Tuning a minibinder against a HIT family Ap4A hydrolase

The starting design is a helical minibinder of 77 residues with no reliably predicted way of sitting on its target, a Bacillota protein from the group of diadenosine tetraphosphate (Ap4A) hydrolases and other HIT family hydrolases. All structures and binding effects here are computed, not measured.

Target sequence: MENCLFCKIIKGEIPSSKVYEDDEMLIFKDIAPQAKIHYLLVLKEHFANICEMTDEQAVTLARCLKKLSGMVDELGLQGGFRLVSNKGADACQSVEHLHIHILGGEKLSEKMA

Starting binder: GLSKKERRELRELRKKAEEAYAQAETDELKKDFNYFLRHLDNVETKKQLENGYKMFKALKEIVEEEKKEVERRRRAQ

Predicted starting complex, target first:
């Protein structure tokens, strides 16, 4: 089993400000938010990005995104939000463990990048 | 924003993180510290600084355990 930064956070070896957790995913606050609300949704299964996932992992991701859609109001995202998954150096991916940025809680820029 | 004292604390935390980066024995831990250092550049509040200290402490402990393990293996060889 891999032991990257997010694996360590999932195991509780490194503390995090958790907002939701189940058997498949952990959602926690980014340490340096770029919007009023900035969460990271990490899958507990370790794979680097969407280009490396198996079919089974794709089903898991879809299920987790569906769970997220049911908790939008309780997470403060009722005004709208943006989901970002980065792959590779051009997208500034620094942790090779699939994670989805959740940005919201305020009016976001129409410019995507 | 950060007070003058808190900005000084952030600079000191960054310096400690850079020193710990140099001491990390594995590429995995070096990547962890690079991620941490990048996010320190975005710290703007006292709460974010406090969370940075907690994360640094946890990462530093992992570096120290890695160094002990490497030393144990060196002695066993």
């Amino acid at each position: 089993m891999e032991n990257c930064l997010f694996c360590k956070i999932i195991k509780g070896e490194i503390p995090s400000s958790k907002v939701y957790e189940d058997d498949e995913m952990l959602i926690f606050k980014d340490i340096a938010p770029q919007a009023k609300i900035h969460y990271l949704l990490v899958l507990k299964e370790h794979f680097a990005n969407i280009c490396e996932m198996t079919d089974e992992q794709a089903v898991t991701l879809a299920r987790c995104l569906k769970k997220l859609s049911g908790m939008v109001d309780e997470l403060g995202l009722q005004g709208g939000f943006r989901l970002v998954s980065n792959k590779g150096a051009d997208a500034c991916q620094s942790v090779e463990h699939l994670h989805i940025h959740i940005l919201g809680g305020e009016k976001l820029s129409e410019k995507m990048a | 924003g950060l007070s003058k004292k808190e900005r000084r604390e952030l600079r000191e935390l960054r310096k400690k993180a850079e020193e710990a980066y140099a001491q990390a024995e594995t590429d995995e831990l070096k990547k962890d510290f690079n991620y941490f250092l990048r996010h320190l550049d975005n710290v703007e509040t006292k709460k974010q600084l406090e969370n940075g200290y907690k994360m640094f402490k946890a990462l530093k402990e992992i570096v120290e355990e890695e160094k002990k393990e490497v030393e144990r293996r060196r002695r066993a060889q």

Every mutation is in the binder, and each mutant is compared with the baseline, meaning the best design so far.

The first mutant pairs Phe36→Val with His39→Val in helix 2, where neither original residue has assignable contacts. With both in place, binding is expected to stay level with the baseline. The placement remains uncertain, and the pair is dropped.

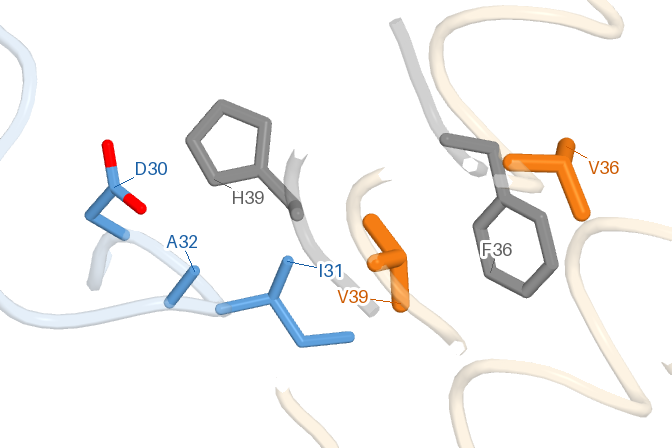
Phe36→Val and His39→Val near target Asp30, Ile31 and Ala32, with old side chains gray, new ones orange and target residues blue. The close-ups each come from a single predicted structure, whose polar contacts are dashed; the text counts only contacts that most of the models share.

Leu59→His changes a helix 3 residue whose partners are likewise unknown. Owing to this mutation, the predicted complex weakens. There is still no trustworthy pose to explain why, and leucine stays.

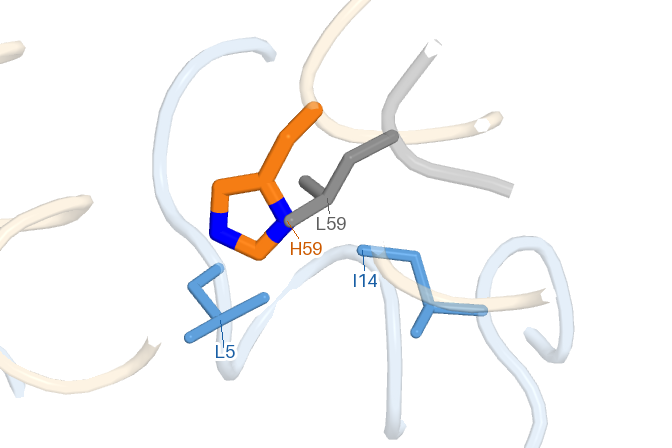
Leu59→His near target Leu5 and Ile14.

Ile62→Met is also in helix 3, again with no known contacts beforehand. The model indicates improved binding. The binder now takes a definite position, with Met62 against target Cys4 and Lys8. A longer, unbranched side chain may reach this patch more easily. Met62 joins the baseline.

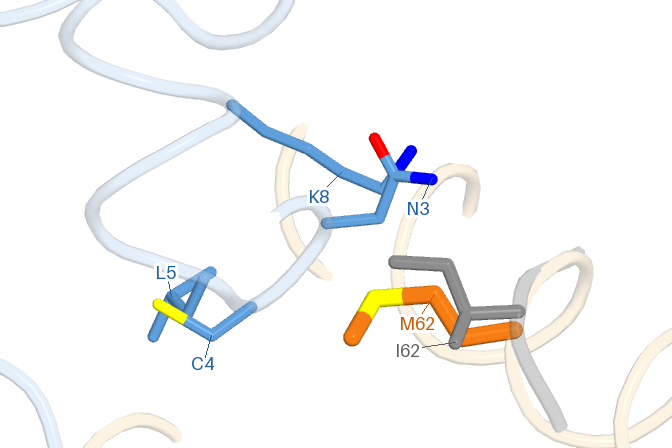
Ile62→Met by target Asn3, Cys4, Leu5 and Lys8, with the old binder laid onto the new pose.

His39→Ile replaces a side chain resting on Ile31 in a target loop. Binding is expected to match the baseline. Isoleucine meets the same partner, while binder Glu28 loses target Met1 and binder Tyr35 loses target Ile31. Extra hydrophobicity alone seems to offer little, and it is not kept.

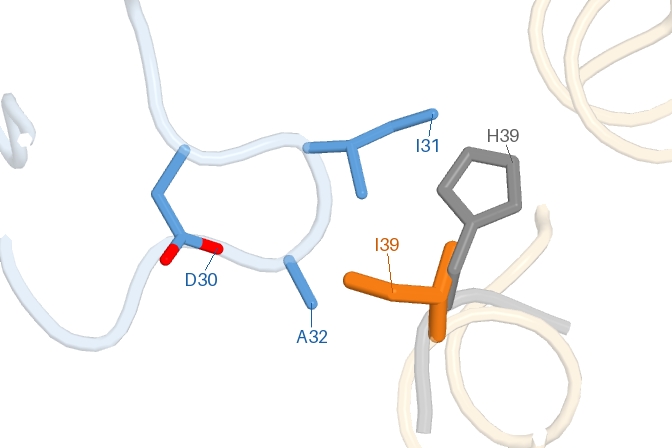
His39→Ile beside target Asp30, Ile31 and Ala32.

Met55→Phe alters a helix 3 residue touching target Ile14. With this swap, the modelled complex weakens. The ring reaches target Leu5 and Ile9 as well as Ile14, so wider contact is no guarantee of a better fit. Flexible methionine may suit the space better, and it stays.

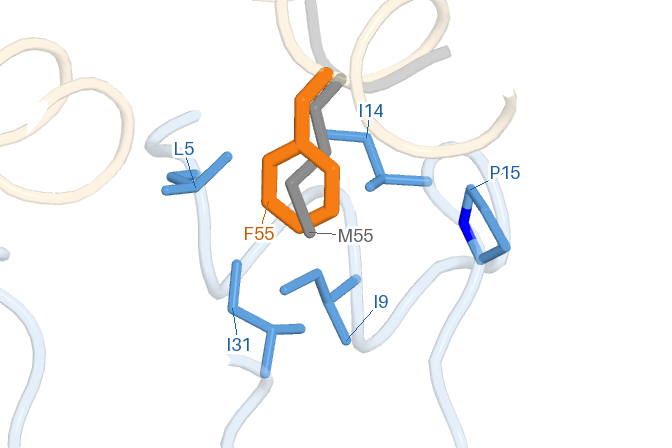
Met55→Phe among target Leu5, Ile9, Ile14, Pro15 and Ile31.

Tyr35→Leu comes together with Lys54→Trp. Tyr35, in helix 2, lies against target Leu5, Phe6, Ile31, Leu40 and Val95, while Lys54, in helix 3, meets target Pro15. The prediction is severely impaired binding. The binder no longer has a dependable placement. Removing a ring from that hydrophobic patch is a plausible cause, but the bulky tryptophan could also be responsible. Both are discarded.

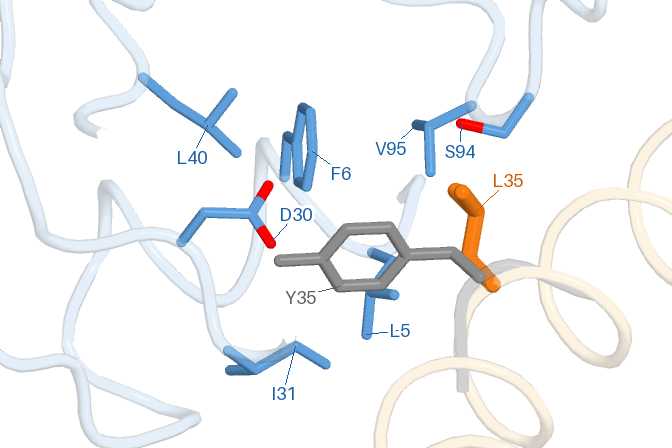
Tyr35→Leu, laid onto the earlier design's pose, near target Leu5, Phe6, Ile31, Leu40 and Val95.

His39→Tyr returns to the histidine on target Ile31. For this mutant, binding is expected to increase. Tyr39 keeps that contact, and binder Ala58 gains target Lys8. The Glu28 and Tyr35 contacts lost with Ile39 disappear here too. The larger ring perhaps covers target Ile31 better than histidine or isoleucine does, and Tyr39 is carried forward.

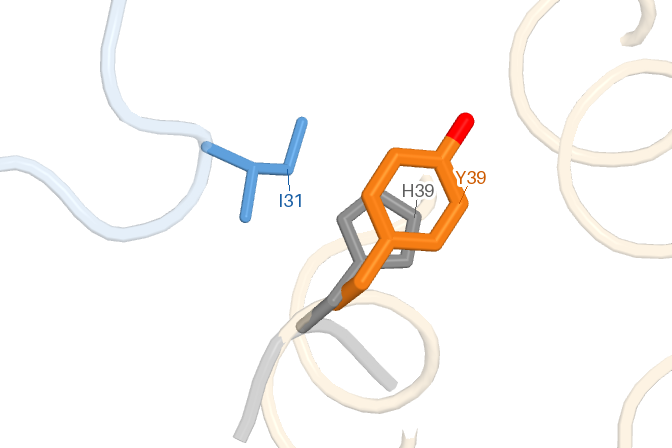
His39→Tyr next to target Ile31.

Lys31→Met changes a helix 2 residue that touches target Ser94 and forms a salt bridge with target Glu96. As a result, the computed complex weakens. Methionine lies along Gln93, Ser94 and Glu96 of that loop but cannot pair charges, which probably accounts for the loss. Lysine stays.

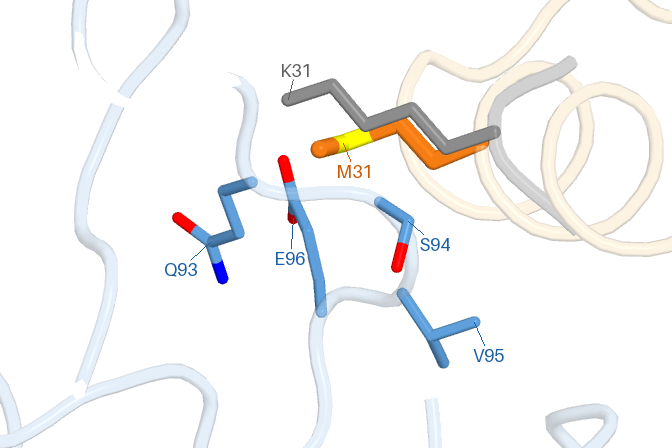
Lys31→Met along target Gln93, Ser94, Val95 and Glu96.

Glu28→Phe with Lys31→Leu changes that lysine and a helix 2 glutamate lying against the like-charged target Glu96. The model returns impaired binding. Phe28 reaches target Met1, Cys4, His46 and Glu96, and Leu31 touches Glu96 without a salt bridge. Binder Asp32 and Gln48 pick up target Val95 and Ile31, respectively, but the added packing apparently falls short. The pair is dropped.

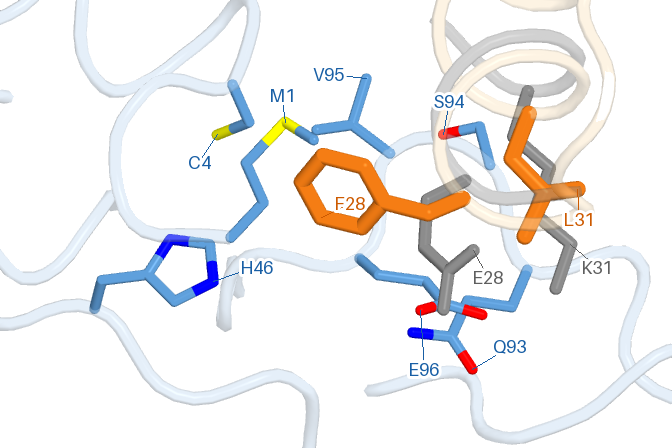
Glu28→Phe and Lys31→Leu near target Met1, Cys4, His46, Ser94 and Glu96.

Glu28→Phe alone replaces only the acid beside target Glu96. Binding is expected to hold level, so the baseline is unchanged. The ring contacts target Cys4, His46 and Glu96 to no evident benefit. This points to the loss of Lys31 as the problem in the double mutant.

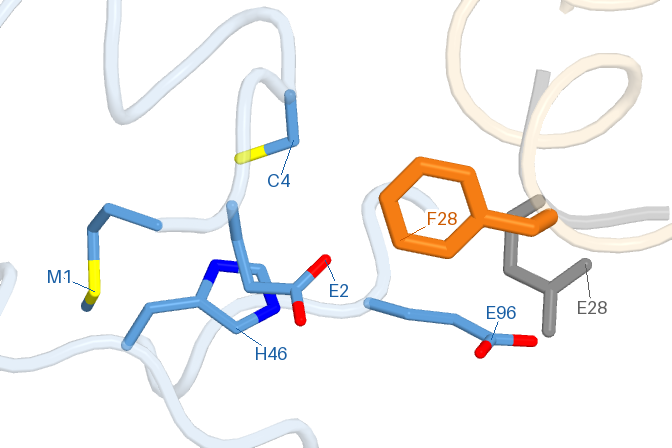
Glu28→Phe near target Met1, Glu2, Cys4, His46 and Glu96.

Asn51→Asp puts a charge on a helix 3 residue touching target Pro15. Owing to it, the predicted complex strengthens. Asp51 keeps that partner, while binder Met62 gains contact and a backbone hydrogen bond with target Asn3. Binder Asn42 loses target Ile31, and Ala58 loses target Lys8. No new salt bridge appears, so the benefit may come from a shift in seating. Asp51 is kept.

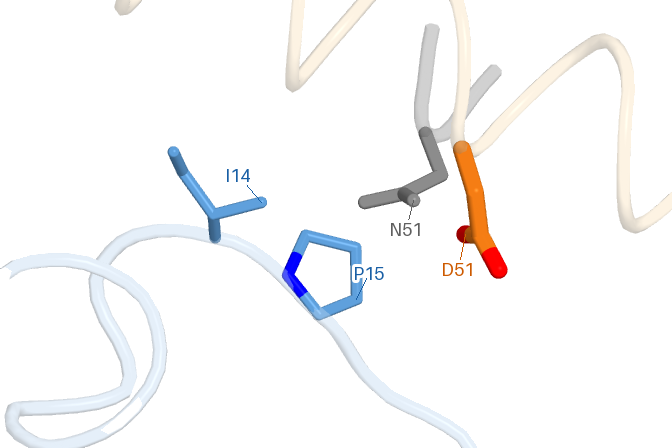
Asn51→Asp beside target Ile14 and Pro15.

Ala58→Val enlarges a helix 3 residue resting on target Ile14. The model gives essentially unaltered binding. Valine adds target Lys8, but binder Met55 loses target Leu5, and Met62 loses its contact and hydrogen bond with target Asn3. These changes may cancel out, and the baseline keeps alanine.

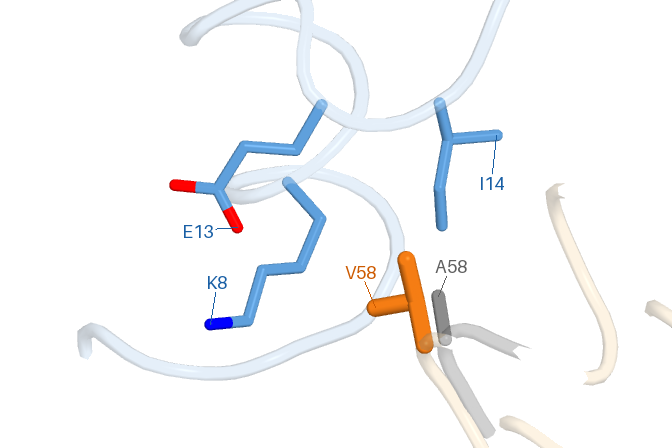
Ala58→Val near target Lys8, Glu13 and Ile14.

Leu59→Tyr replaces a leucine that now sits against Leu5 in a target helix. Binding is expected to decrease. Tyrosine still meets target Leu5, but binder Met55 no longer does, suggesting that the ring disturbs neighbouring packing. It is not adopted.

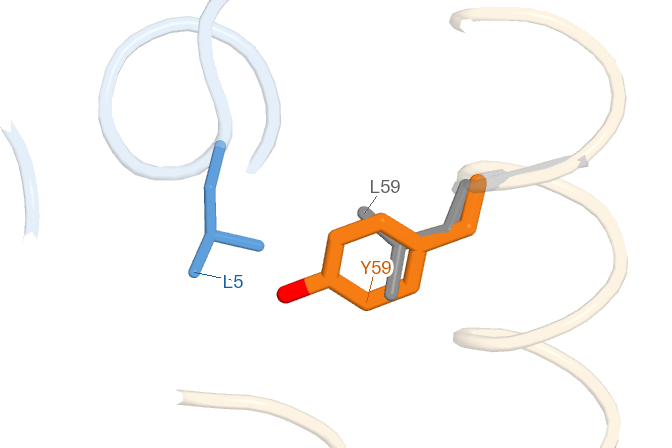
Leu59→Tyr beside target Leu5.

Glu28→Ser shortens and neutralizes the side chain next to target Glu96. With it, the modelled complex stays about as strong as before. Serine only grazes Glu96, and binder Met62 loses its hydrogen bond to target Asn3. Since neither serine nor phenylalanine helps, the charge repulsion seems to cost little. Glu28 remains.

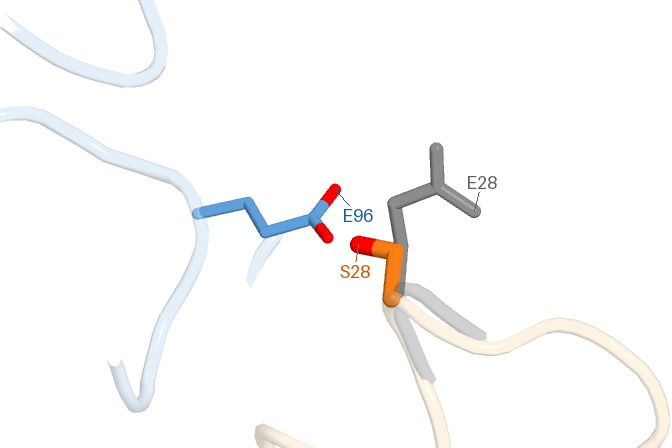
Glu28→Ser next to target Glu96.

Glu66→Asp trims a helix 3 residue in marginal contact with target Asn3. The computed result is improved binding. Aspartate has the same faint contact, so the contacts do not explain the gain. Asp66 enters the baseline.

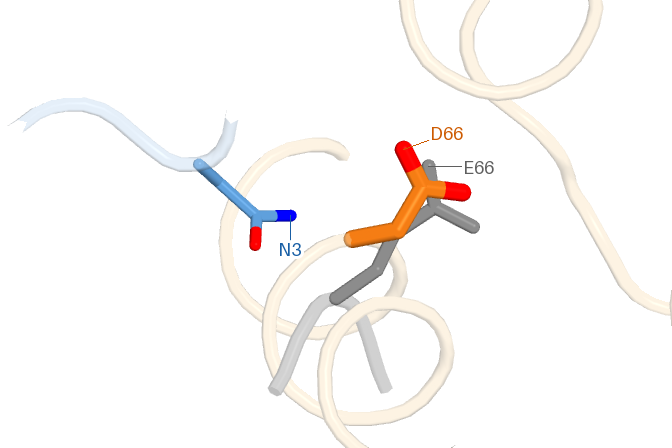
Glu66→Asp near target Asn3.

Glu65→Asp makes the same swap next door, where glutamate lies against target Asn3. Binding is expected to fall below the baseline. Asp65 holds no consistent target contact, probably because it is too short. Binder Met62 also loses its contact and hydrogen bond with target Asn3, and Glu28 stops resting on target Glu96. Glu65 stays.

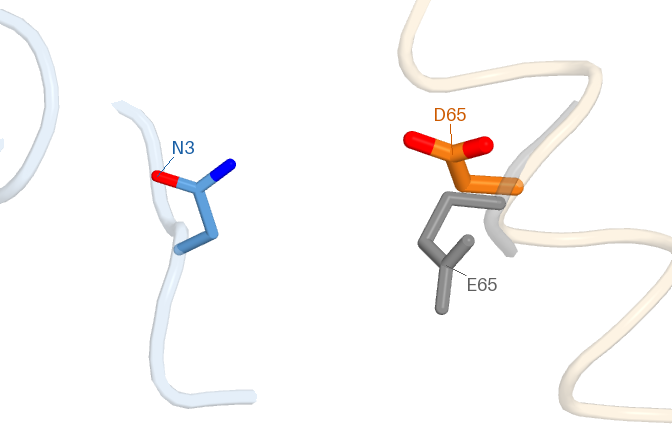
Glu65→Asp near target Asn3.

Ala58→Val with Leu59→Met changes residues touching target Ile14 and Leu5, respectively. Owing to the pair, the predicted complex strengthens. Val58 meets target Lys8 and Ile14, while Met59 only brushes target Leu5 and Met55 loses it. Valine alone was neutral on an earlier baseline, so Met59 or the combination may be responsible, though the contacts do not show how. Both are kept.

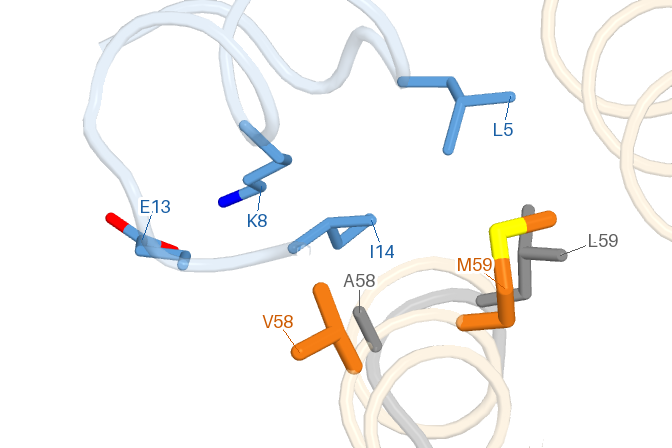
Ala58→Val and Leu59→Met near target Leu5, Lys8, Glu13 and Ile14.

That mutant is the best overall, carrying His39→Tyr, Asn51→Asp, Ala58→Val, Leu59→Met, Ile62→Met and Glu66→Asp. Its interface is confidently modelled, and its predicted binding is far better than that of the start.

Final binder: GLSKKERRELRELRKKAEEAYAQAETDELKKDFNYFLRYLDNVETKKQLEDGYKMFKVMKEMVEEDKKEVERRRRAQ

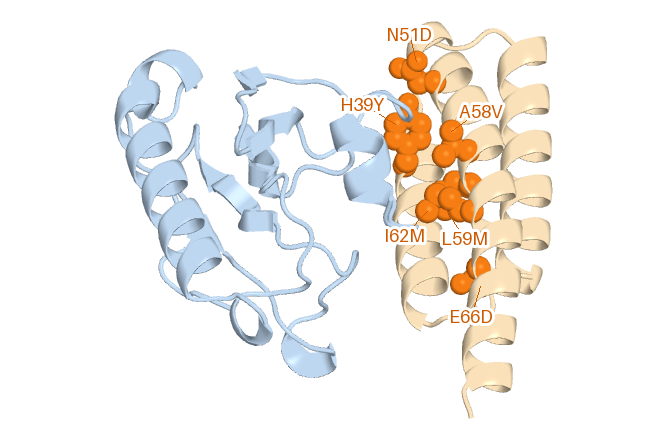
The whole final complex, with the target pale blue, the binder pale orange and side chains that differ from the start as orange spheres.

For this target, the predictions favor a largely hydrophobic interface carried by binder helices 2 and 3. On helix 2, that means a positive Lys31 paired with target Glu96, tyrosine at 39 on target Ile31, and probably an aromatic Tyr35 over target Leu5, Phe6 and Val95. Binder Asp32 hydrogen bonds to the backbone of target Leu5, and Arg38 and Asn42 meet target Ala32, though these positions are untested.

On helix 3, the predictions favor flexible methionines, with Met62 spanning target Asn3, Cys4, Leu5 and Lys8, and Met55 on target Ile14. They also favor Asp51 beside Lys54 at target Pro15, Val58 together with Met59, and the longer acid at 65 but the shorter at 66. They argue against hydrophobic replacements for Lys31, phenylalanine at 55, histidine or tyrosine at 59, and Leu35 combined with Trp54. Position 28 tolerates both small and large side chains, with no predicted reward for removing its charge.